The target was the Nitrosopumilus output domain-containing protein, from Archaea.

Target sequence: MVENKGIPSSQELVAIAIEDALNEMGDPTLEIVSNRLFQEYRCSLLDCADHPDYLANVLKEIFGYAHIAIVEKIRNNLGEFAYEEPVEEFVRVLSK

Starting antibody Fv, with heavy (HC) and light (LC) chains each numbered sequentially: VH: QVQLVQSGAEVKKPGASVKVSCKAFGYTFTDSFIHWVRQAPGQGLEWVGWILPKSGKTNYAQKFQGRVTMTRDTSISTAYMELSRLRSDDTAVYYCARYLLYMFAYDIWGQGTMVTVSS VL: DIQMTQSPSSVSASVGDRVTIACRASESIIFLLNWYQQRPGKAPQLLIYAADHLHSGVPSRFSGSGSGTDFTLTINSLQPEDFATYYCQQGDMNNSTFGGGTKLEIK

This is the structural model for those sequences.
């Protein structure tokens, strides 16, 4: 959590974008992804800004080919922030 | 072989309840969602809700909130759907189906359970 | 809520014909669109998932296409066993909605 009321940190923007995308698919989906991230990497969703490769692996394992649709939802939720560092790097790695 | 086997047809009076079972074979029951979908005679498919057998968590279509309860018994790999306060427009074939997140689709369906609600 | 609109509601065709069925989502579902076949008196069966991926065991005369809001199921060289009703479905599990169905009748 940051004290700047008007602008969330890049970690917060990424976590919100991931949560929103997974919540569109239902609460169990967010929990399933979060649990797998923790089990495999000891990472939270907030940590994912620094570990897009971990998130990518987990999404591929759970959703197979359809992980592409999840990544697109996340990118869309980030909007114009997807083109600003460090979020741009996060999106690039997540999309590979 | 992977399959879902449902309990037999039921005839009920208005106001009664029905509980349909769905037993899973050939896969790890707790690894995937079970959805329930119904089809009134001559009509299309209507989603009722889902259960995640691992946790028991459920989600019901708004239309059925307060009348449907989905449960499971993981020791016998069986899901249940109970519908209460039945009325004639609940007459339908009720299907259970396995939903795979890997596909975002129903890859295996039960054979269906006809529930007839008549006076 | 996403509405799924199928057209036509029914179609008559002959063995050997090419049949195309359309499905439209009220808002983008990217490619999370499935097709099911239901023969009379039987449970539905998955034909296609993710818009264009044939499910295991589905004959290659079936194909799917589309993205965003507009999707198509195509049956090339229609066979007698293809007499059935076809449903599209938005595959998101909390917005699982089906199209109204297309009944395919063989002349």
């Amino acid at each position: 959590m940051v004290e700047n009321k008007g602008i969330p940190s890049s970690q917060e923007l990424v976590a919100i974008a991931i949560e929103d995308a997974l919540n569109e698919m239902g609460d169990p989906t967010l929990e399933i992804v979060s649990n797998r991230l923790f089990q495999e990497y000891r990472c939270s969703l907030l940590d994912c800004a620094d570990h897009p490769d971990y998130l990518a692996n987990v999404l591929k394992e759970i959703f197979g080919y359809a992980h592409i649709a999840i990544v697109e939802k996340i990118r869309n939720n980030l909007g114009e922030f997807a083109y600003e560092e460090p979020v741009e790097e996060f999106v690039r790695v997540l999309s590979k | 072989q992977v399959q879902l086997v449902q309990s037999g047809a039921e005839v009920k009076k208005p106001g009664a309840s029905v509980k349909v079972s769905c037993k899973a074979f050939g896969y790890t029951f707790t690894d995937s969602f079970i959805h329930w979908v119904r089809q009134a005679p001559g009509q299309g498919l209507e989603w009722v809700g889902w259960i995640l057998p691992k946790s028991g968590k459920t989600n019901y279509a708004q239309k059925f909130q307060g009348r449907v309860t989905m449960t499971r018994d993981t020791s016998i790999s069986t899901a249940y759907m109970e519908l209460s306060r039945l009325r004639s427009d609940d007459t339908a074939v009720y299907y259970c189906a396995r939903y795979l997140l890997y596909m975002f689709a129903y890859d295996i369906w039960g054979q269906g359970t006809m529930v007839t609600v008549s006076s | 809520d996403i509405q799924m609109t199928q057209s036509p509601s029914s179609v008559s065709a002959s063995v050997g014909d090419r049949v195309t069925i359309a499905c439209r989502a009220s808002e983008s579902i990217i490619f999370l669109l499935n097709w099911y076949q239901q023969r009379p008196g039987k449970a539905p069966q998955l034909l296609i998932y993710a818009a264009d991926h044939l499910h295991s065991g589905v004959p290659s005369r079936f194909s799917g296409s589309g993205s965003g809001t507009d999707f198509t199921l195509t049956i090339n060289s229609l066979q007698p066993e293809d007499f059935a009703t076809y449903y599209c479905q938005q595959g998101d599990m909390n917005n699982s909605t089906f199209g109204g169905g297309t009944k395919l009748e063989i002349k």

Every structure and binding effect here was computed, and nothing was measured.

## Variant 1: LC Asn94His

The predicted verdict on LC Asn94His was that it was inconsequential. The asparagine, in CDR-L3, had made a hydrogen bond to the backbone of target Met25. Histidine only grazed the target from Asn23 to Asp27, while LC Met93 picked up a contact with target Pro28. That new packing may have offset the lost bond. The starting design remained the template, the best design so far and the base for the next edit.

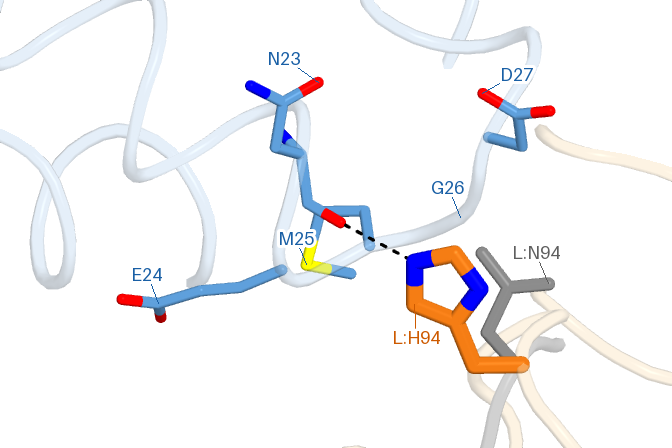
LC Asn94His is shown with the old side chain in gray, the new one in orange, and target Asn23 through Asp27 in blue. These views use one predicted model apiece and draw its polar contacts as dashes; the text follows the consensus of the predictions, so the two can differ.

## Variant 2: LC Leu32Phe

Against this target, LC Leu32Phe was predicted to be unfavorable. The leucine, in CDR-L1, had rested on Ala69 in a target helix. The variant could not be placed reliably, so I had no new contacts to read. A rigid ring may have been too bulky so close to the helix. The template kept leucine.

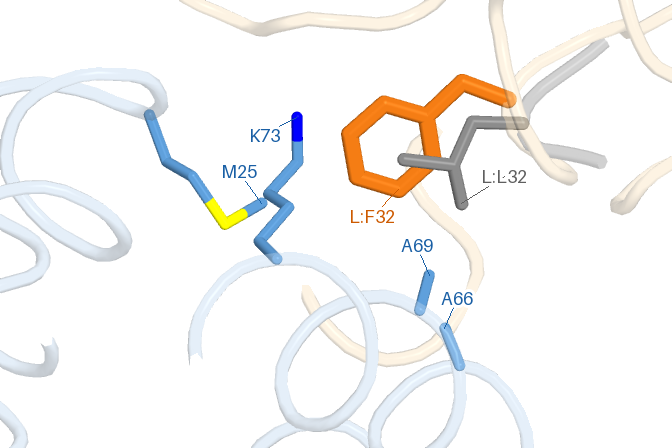
LC Leu32Phe is laid onto the template's pose, beside target Met25, Ala66, Ala69 and Lys73.

## Variant 3: LC Ile30Thr

If I had to sum up the prediction for LC Ile30Thr in a word, it'd be worse. This CDR-L1 isoleucine had also leaned on target Ala69, and again the variant's position on the target was uncertain. Threonine is branched like isoleucine but smaller and more polar, so the site plausibly preferred a fully nonpolar side chain. The edit was dropped.

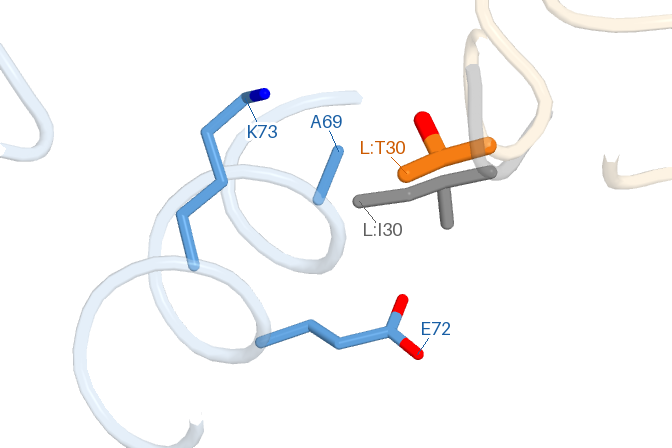
LC Ile30Thr appears with target Ala69, Glu72 and Lys73.

## Variant 4: LC Met93Tyr

For LC Met93Tyr, the computed verdict was detrimental. The CDR-L3 methionine had only brushed target Met25, Pro28 and Thr29, and the tyrosine variant gave no trustworthy binding geometry. Such faint starting contacts did not explain the loss. Methionine stayed in the template.

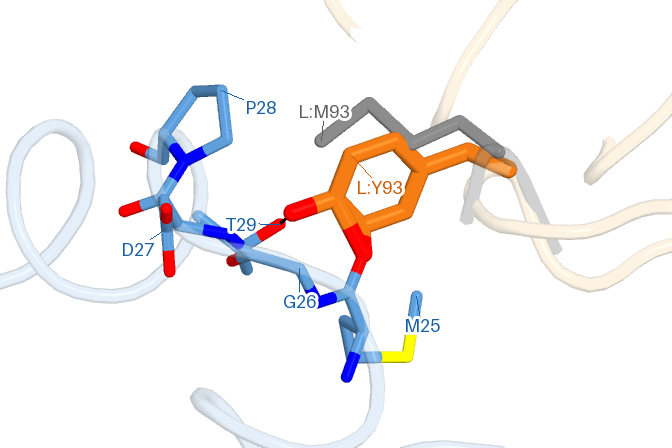
LC Met93Tyr is drawn beside target Met25 through Thr29.

## Variant 5: LC Phe31Asn

LC Phe31Asn came out as strongly favorable for predicted binding. The phenylalanine, in CDR-L1, had spread across target Tyr65, Ala66, Ile68 and Ala69. Asparagine kept the contact with Ile68 and formed a hydrogen bond to the backbone of Tyr65, in the target loop just before the helix. Around it, LC Leu32 gained target Ala66, and LC Tyr49 met target Tyr65 as LC Ala50 let go.

My inference was that a small amide could satisfy a backbone group that the ring could not, while letting its neighbors settle differently. Covering more of the target had evidently not meant fitting it better. This variant became the template.

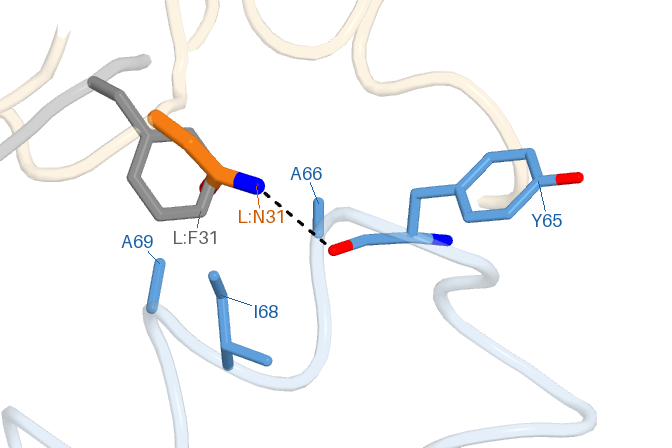
LC Phe31Asn is shown with target Tyr65, Ala66, Ile68 and Ala69.

## Variant 6: HC Phe104Met

My word for the modelled effect of HC Phe104Met would be better, and by a wide margin. At this CDR-H3 position, both side chains sat against target Met25, Phe63 and Ala66, a hydrophobic patch built from helical residues. Nearby, HC Tyr102 gained a contact with target Glu61.

Since the partners of HC position 104 were unchanged, the advantage probably lay in shape: a flexible methionine can follow a surface that a flat ring fits awkwardly. The edit joined LC Phe31Asn in the template.

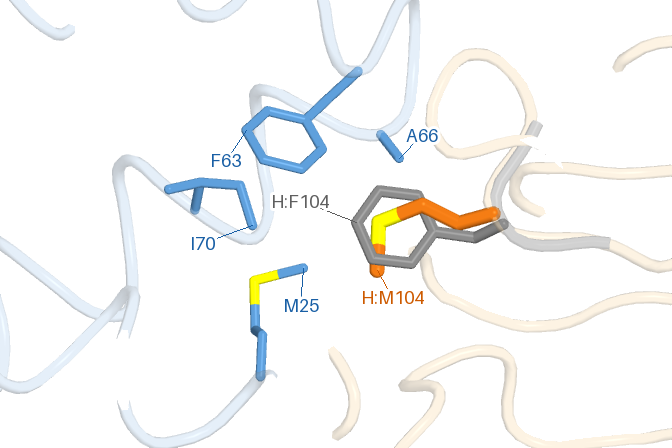
HC Phe104Met appears among target Met25, Phe63, Ala66 and Ile70.

## Variant 7: HC Tyr102Leu

The HC Tyr102Leu variant drew a predicted verdict of inconsequential. The CDR-H3 tyrosine had lain against target Glu61 and Gly64, with its main chain hydrogen-bonded to that of target Ile62. Leucine gave up the packing but preserved the bond, which needs no particular side chain. That suggested the ring contributed little. The template was unchanged.

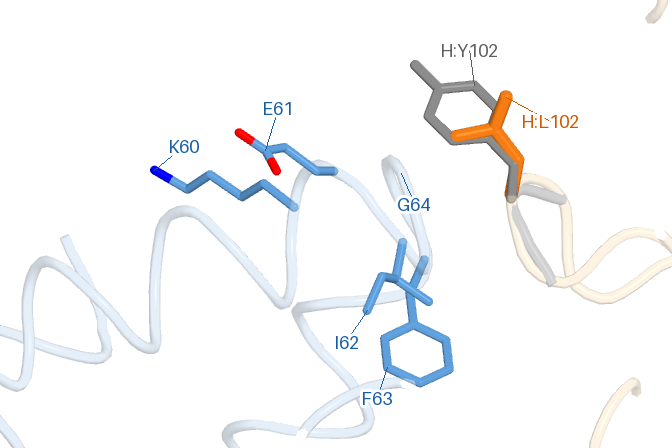
HC Tyr102Leu is drawn alongside target Lys60 through Gly64.

## Variant 8: HC Lys57Leu

For binding this target, HC Lys57Leu was computed to be strongly unfavorable. The lysine, in CDR-H2, had formed a salt bridge with target Asp27 and lain against both that residue and Pro28. Leucine retained only Pro28. Other contacts went too: HC Leu52 with target Pro28, HC Leu101 with target Phe63, and HC Tyr102 with target Glu61.

An uncharged side chain cannot pair with aspartate, and the wider losses suggested that this pairing had helped position the heavy chain. Lysine stayed.

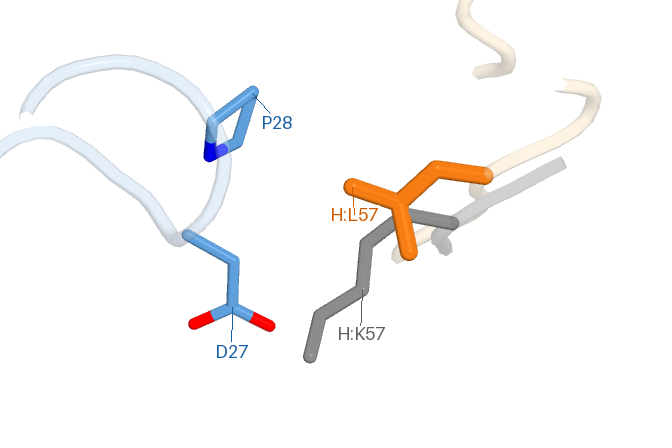
HC Lys57Leu is shown next to target Asp27 and Pro28.

## Variant 9: LC Asp92Glu

In a word, the prediction for LC Asp92Glu was neutral. Either acid at this CDR-L3 position made a salt bridge with target Lys73, so the extra length was apparently accommodated. HC Lys57 lost its packing against target Asp27, and LC Asn94 its bond to the backbone of target Met25, without evident cost. The template kept aspartate.

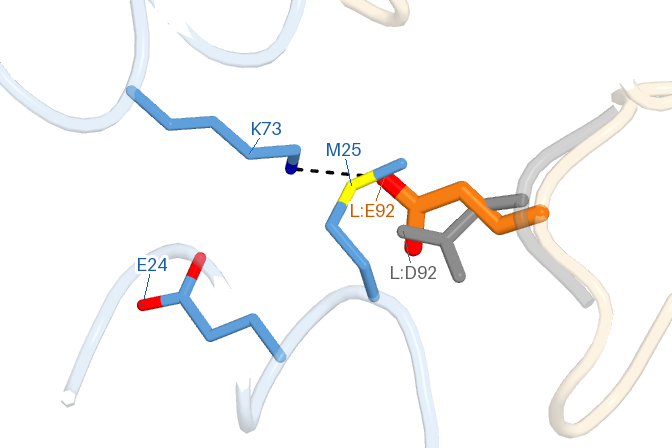
LC Asp92Glu appears with target Glu24, Met25 and Lys73.

## Variant 10: LC Asn31Asp

The modelled verdict on LC Asn31Asp was severely detrimental. The asparagine's hydrogen bond to the backbone of target Tyr65 disappeared, and aspartate scarcely reached target Tyr65, Ile68 and Ala69. Across the interface, HC Lys57 lost both its salt bridge and its packing with target Asp27, and HC Tyr102 left target Glu61.

The two side chains are almost the same size, so smallness alone could not account for asparagine's advantage. Its amide can donate a hydrogen bond, which neither phenylalanine nor charged aspartate can do, and that seemed the likeliest distinction. Asparagine remained.

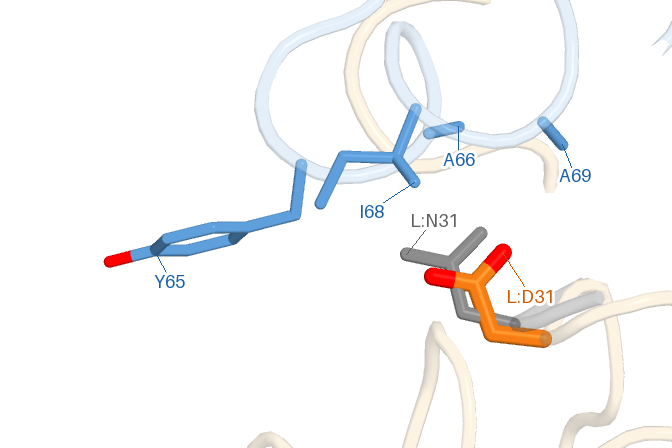
LC Asn31Asp is drawn with target Tyr65, Ala66, Ile68 and Ala69.

## Variant 11: HC Met104Phe + LC Asp92Met

Set against the target, HC Met104Phe + LC Asp92Met was predicted to be unfavorable. The restored phenylalanine touched the same hydrophobic patch, while LC Met92 traded the salt bridge with target Lys73 for packing against target Met25. LC Leu32 and LC Met93 gained target Met25 and Gly26, respectively. However, the HC Lys57 salt bridge broke, LC Asn94 lost its bond to target Met25, and HC Tyr102 parted from target Glu61.

Variant 6 made the phenylalanine a reasonable suspect, but the share of LC Asp92Met could not be separated out. Neither edit was carried forward.

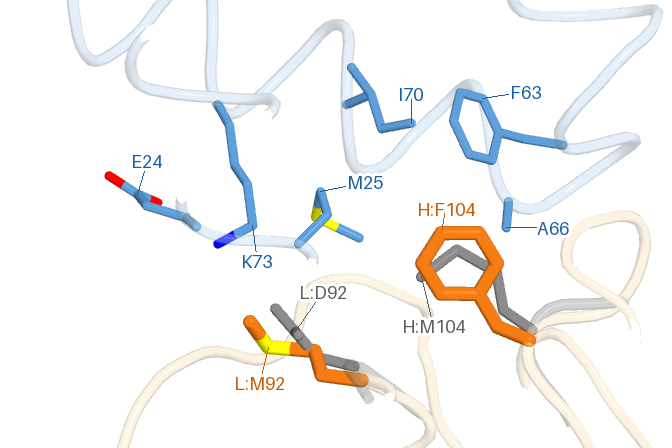
HC Met104Phe + LC Asp92Met is shown with target Glu24, Met25, Phe63, Ala66, Ile70 and Lys73.

## Variant 12: LC His53Phe

Given one word for the computed effect of LC His53Phe, I'd say worse. Both rings at this CDR-L2 position rested on target Tyr65. Elsewhere, HC Leu101 gained target Ile32 and HC Tyr102 lost target Glu61. These contacts did not really explain the decline, although histidine's polarity may have suited the site better than a pure hydrocarbon. The template kept histidine.

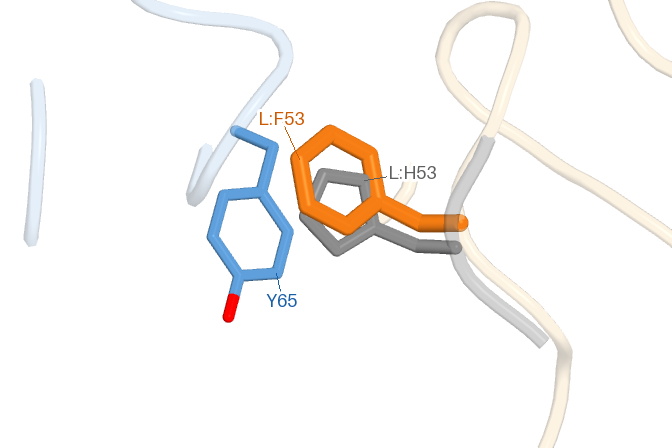
LC His53Phe appears beside target Tyr65.

## Variant 13: LC Ile30Val

For the LC Ile30Val variant, the predicted verdict was inconsequential. Isoleucine had contacted target Ala69 and Glu72, and valine held both while adding Ile68. Valine has nearly the shape of the threonine in variant 3, which pointed to polarity as the earlier problem, though the template had changed in between. Isoleucine stayed in place.

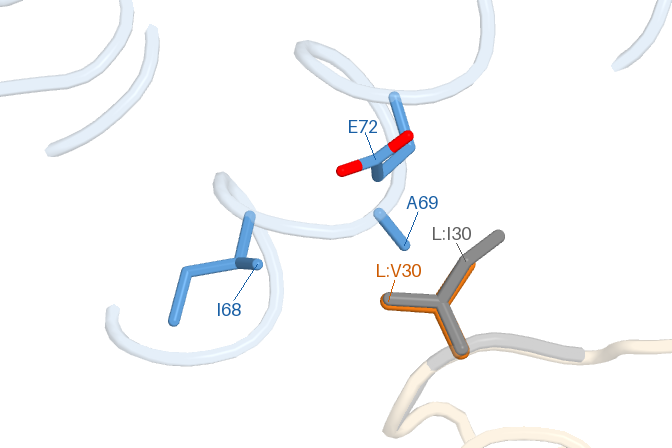
LC Ile30Val is drawn against target Ile68, Ala69 and Glu72.

## Variant 14: LC Asn94Lys

LC Asn94Lys had essentially no effect on predicted binding to the target. In this template, the asparagine had hydrogen-bonded to the backbone of target Glu24 and Met25. Lysine bonded to Met25 through its own main chain, as did neighboring LC Met93. LC Leu32 also gained target Met25, while HC Leu52 lost target Pro28. Together with the histidine result, this suggested a forgiving position. The edit was not kept.

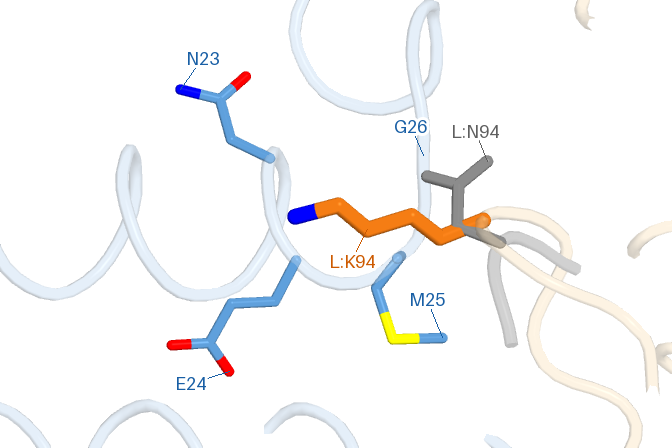
LC Asn94Lys is shown along target Asn23 through Gly26.

## Variant 15: HC Leu52Tyr + LC Ile30Val

If one word had to cover the prediction for HC Leu52Tyr + LC Ile30Val, it'd be better. In CDR-H2, leucine had touched only target Pro28, whereas tyrosine extended to Ile32, a helical turn farther along. HC Leu101 reached target Ile32 as well. LC Val30 again added target Ile68. Meanwhile, HC Lys57 lost its packing against target Asp27 but kept the salt bridge, and LC Asn94 lost its bond to target Met25.

Because the valine edit alone had been neutral on the same template, the gain probably came from tyrosine covering more of this nonpolar surface. Both edits entered the template.

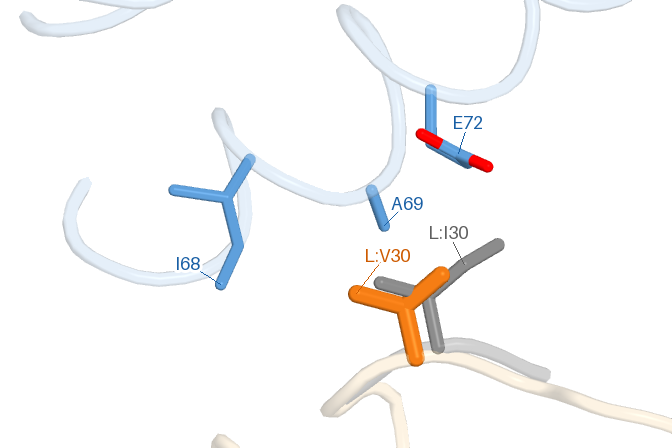
The LC Ile30Val edit appears with target Ile68, Ala69 and Glu72.

## Variant 16: LC His53Arg

The computed verdict on LC His53Arg came back as inconsequential. Arginine lay against target Tyr65 as histidine had, and added a hydrogen bond to it. LC Tyr49 lost that same tyrosine, while LC Met93 gained target Met25. The changes may have cancelled, and the result fitted a preference for polar side chains here. The template stood.

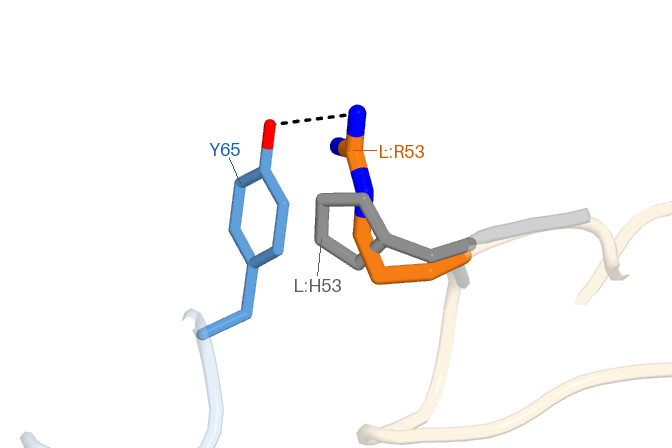
LC His53Arg is drawn next to target Tyr65.

## Variant 17: HC Phe33His + HC Tyr102Met

With this target, HC Phe33His + HC Tyr102Met was modelled as unfavorable. In CDR-H1, histidine exchanged the phenylalanine's packing against target Pro28 for a hydrogen bond to the backbone of target Asp27. HC Met102 kept the main-chain bond to target Ile62 but shed Glu61 and Gly64. HC Trp50 and HC Lys57 also came off target Pro28, and HC Tyr52 off target Ile32, although new contacts formed with target Gly26, Asp27 and Thr29.

The loosening around target Pro28 was a plausible cause, especially as leucine had been tolerated at HC position 102, but neither edit was tested alone. Both were dropped.

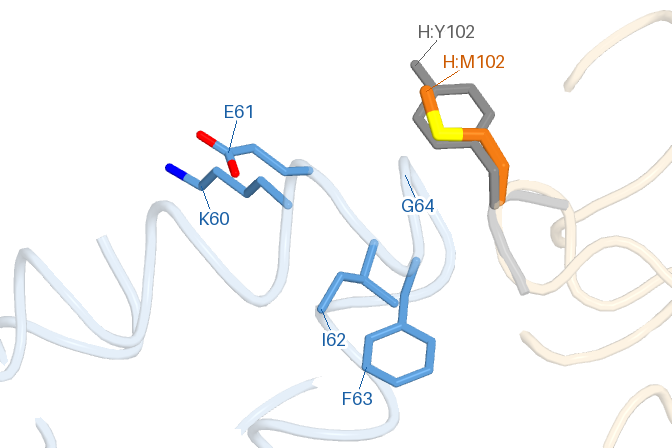
The HC Tyr102Met edit is shown beside target Lys60 through Gly64.

## Variant 18: HC Tyr102Lys + LC Asp92Asn

Summed up in a word, the predicted effect of HC Tyr102Lys + LC Asp92Asn was neutral. Lysine preserved the main-chain bond to target Ile62 and lost the ring's packing. LC Asn92 gave up the salt bridge with target Lys73 and settled against target Met25. LC Met93 gained that methionine too, and HC Lys57 regained packing with target Asp27. The bridge to target Lys73 thus looked dispensable, although the two edits could have offset each other. Neither was adopted.

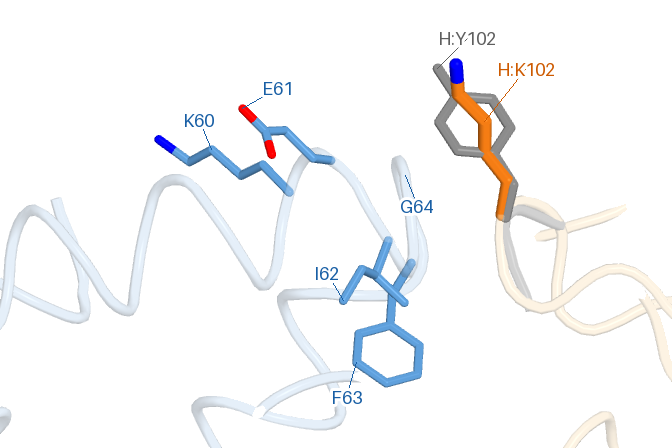
The HC Tyr102Lys edit appears alongside target Lys60 through Gly64.

## The final design and what the predictions favored

The best design overall was variant 15, carrying HC Leu52Tyr + HC Phe104Met + LC Ile30Val + LC Phe31Asn. It ranked far above the start in predicted binding, and its interface was modelled with confidence.

Final sequence: VH: QVQLVQSGAEVKKPGASVKVSCKAFGYTFTDSFIHWVRQAPGQGLEWVGWIYPKSGKTNYAQKFQGRVTMTRDTSISTAYMELSRLRSDDTAVYYCARYLLYMMAYDIWGQGTMVTVSS VL: DIQMTQSPSSVSASVGDRVTIACRASESIVNLLNWYQQRPGKAPQLLIYAADHLHSGVPSRFSGSGSGTDFTLTINSLQPEDFATYYCQQGDMNNSTFGGGTKLEIK

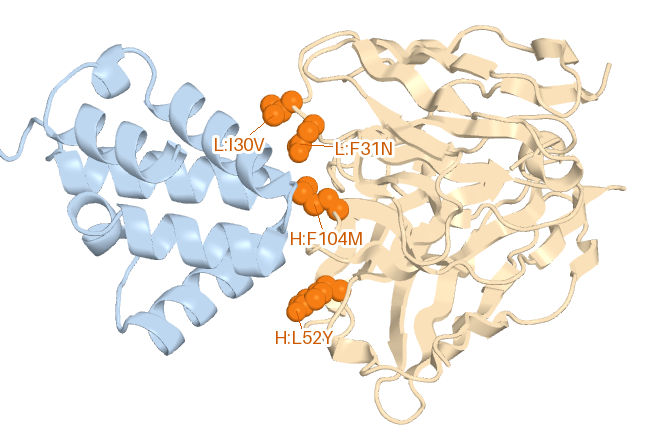
The whole final complex is shown with the target in pale blue, the binder in pale orange, and the side chains that differ from the start as orange spheres.

On the heavy chain, the predictions favored aromatic packing around target Pro28, supplied by HC Phe33, Trp50 and Tyr52, with the tyrosine reaching target Ile32. Beside these, they favored a positive charge at HC position 57 for target Asp27. The hydrophobic patch of target Met25, Phe63 and Ala66 was better served by flexible HC Met104 than by a ring, with HC Leu101 covering target Ile32, Ile62 and Phe63.

On the light chain, they favored a small, neutral hydrogen-bond donor at LC position 31 for the backbone of target Tyr65, flanked by aliphatic residues against target Ala69. LC position 53 did best with a polar side chain able to lie against target Tyr65. LC positions 92 and 94 appeared more permissive, as did HC position 102, whose main-chain bond survived every replacement.

The predictions argued against a ring or an acid at LC position 31, phenylalanine at HC position 104 or LC positions 32 and 53, threonine at LC position 30, tyrosine at LC position 93, and giving up the charge of HC Lys57.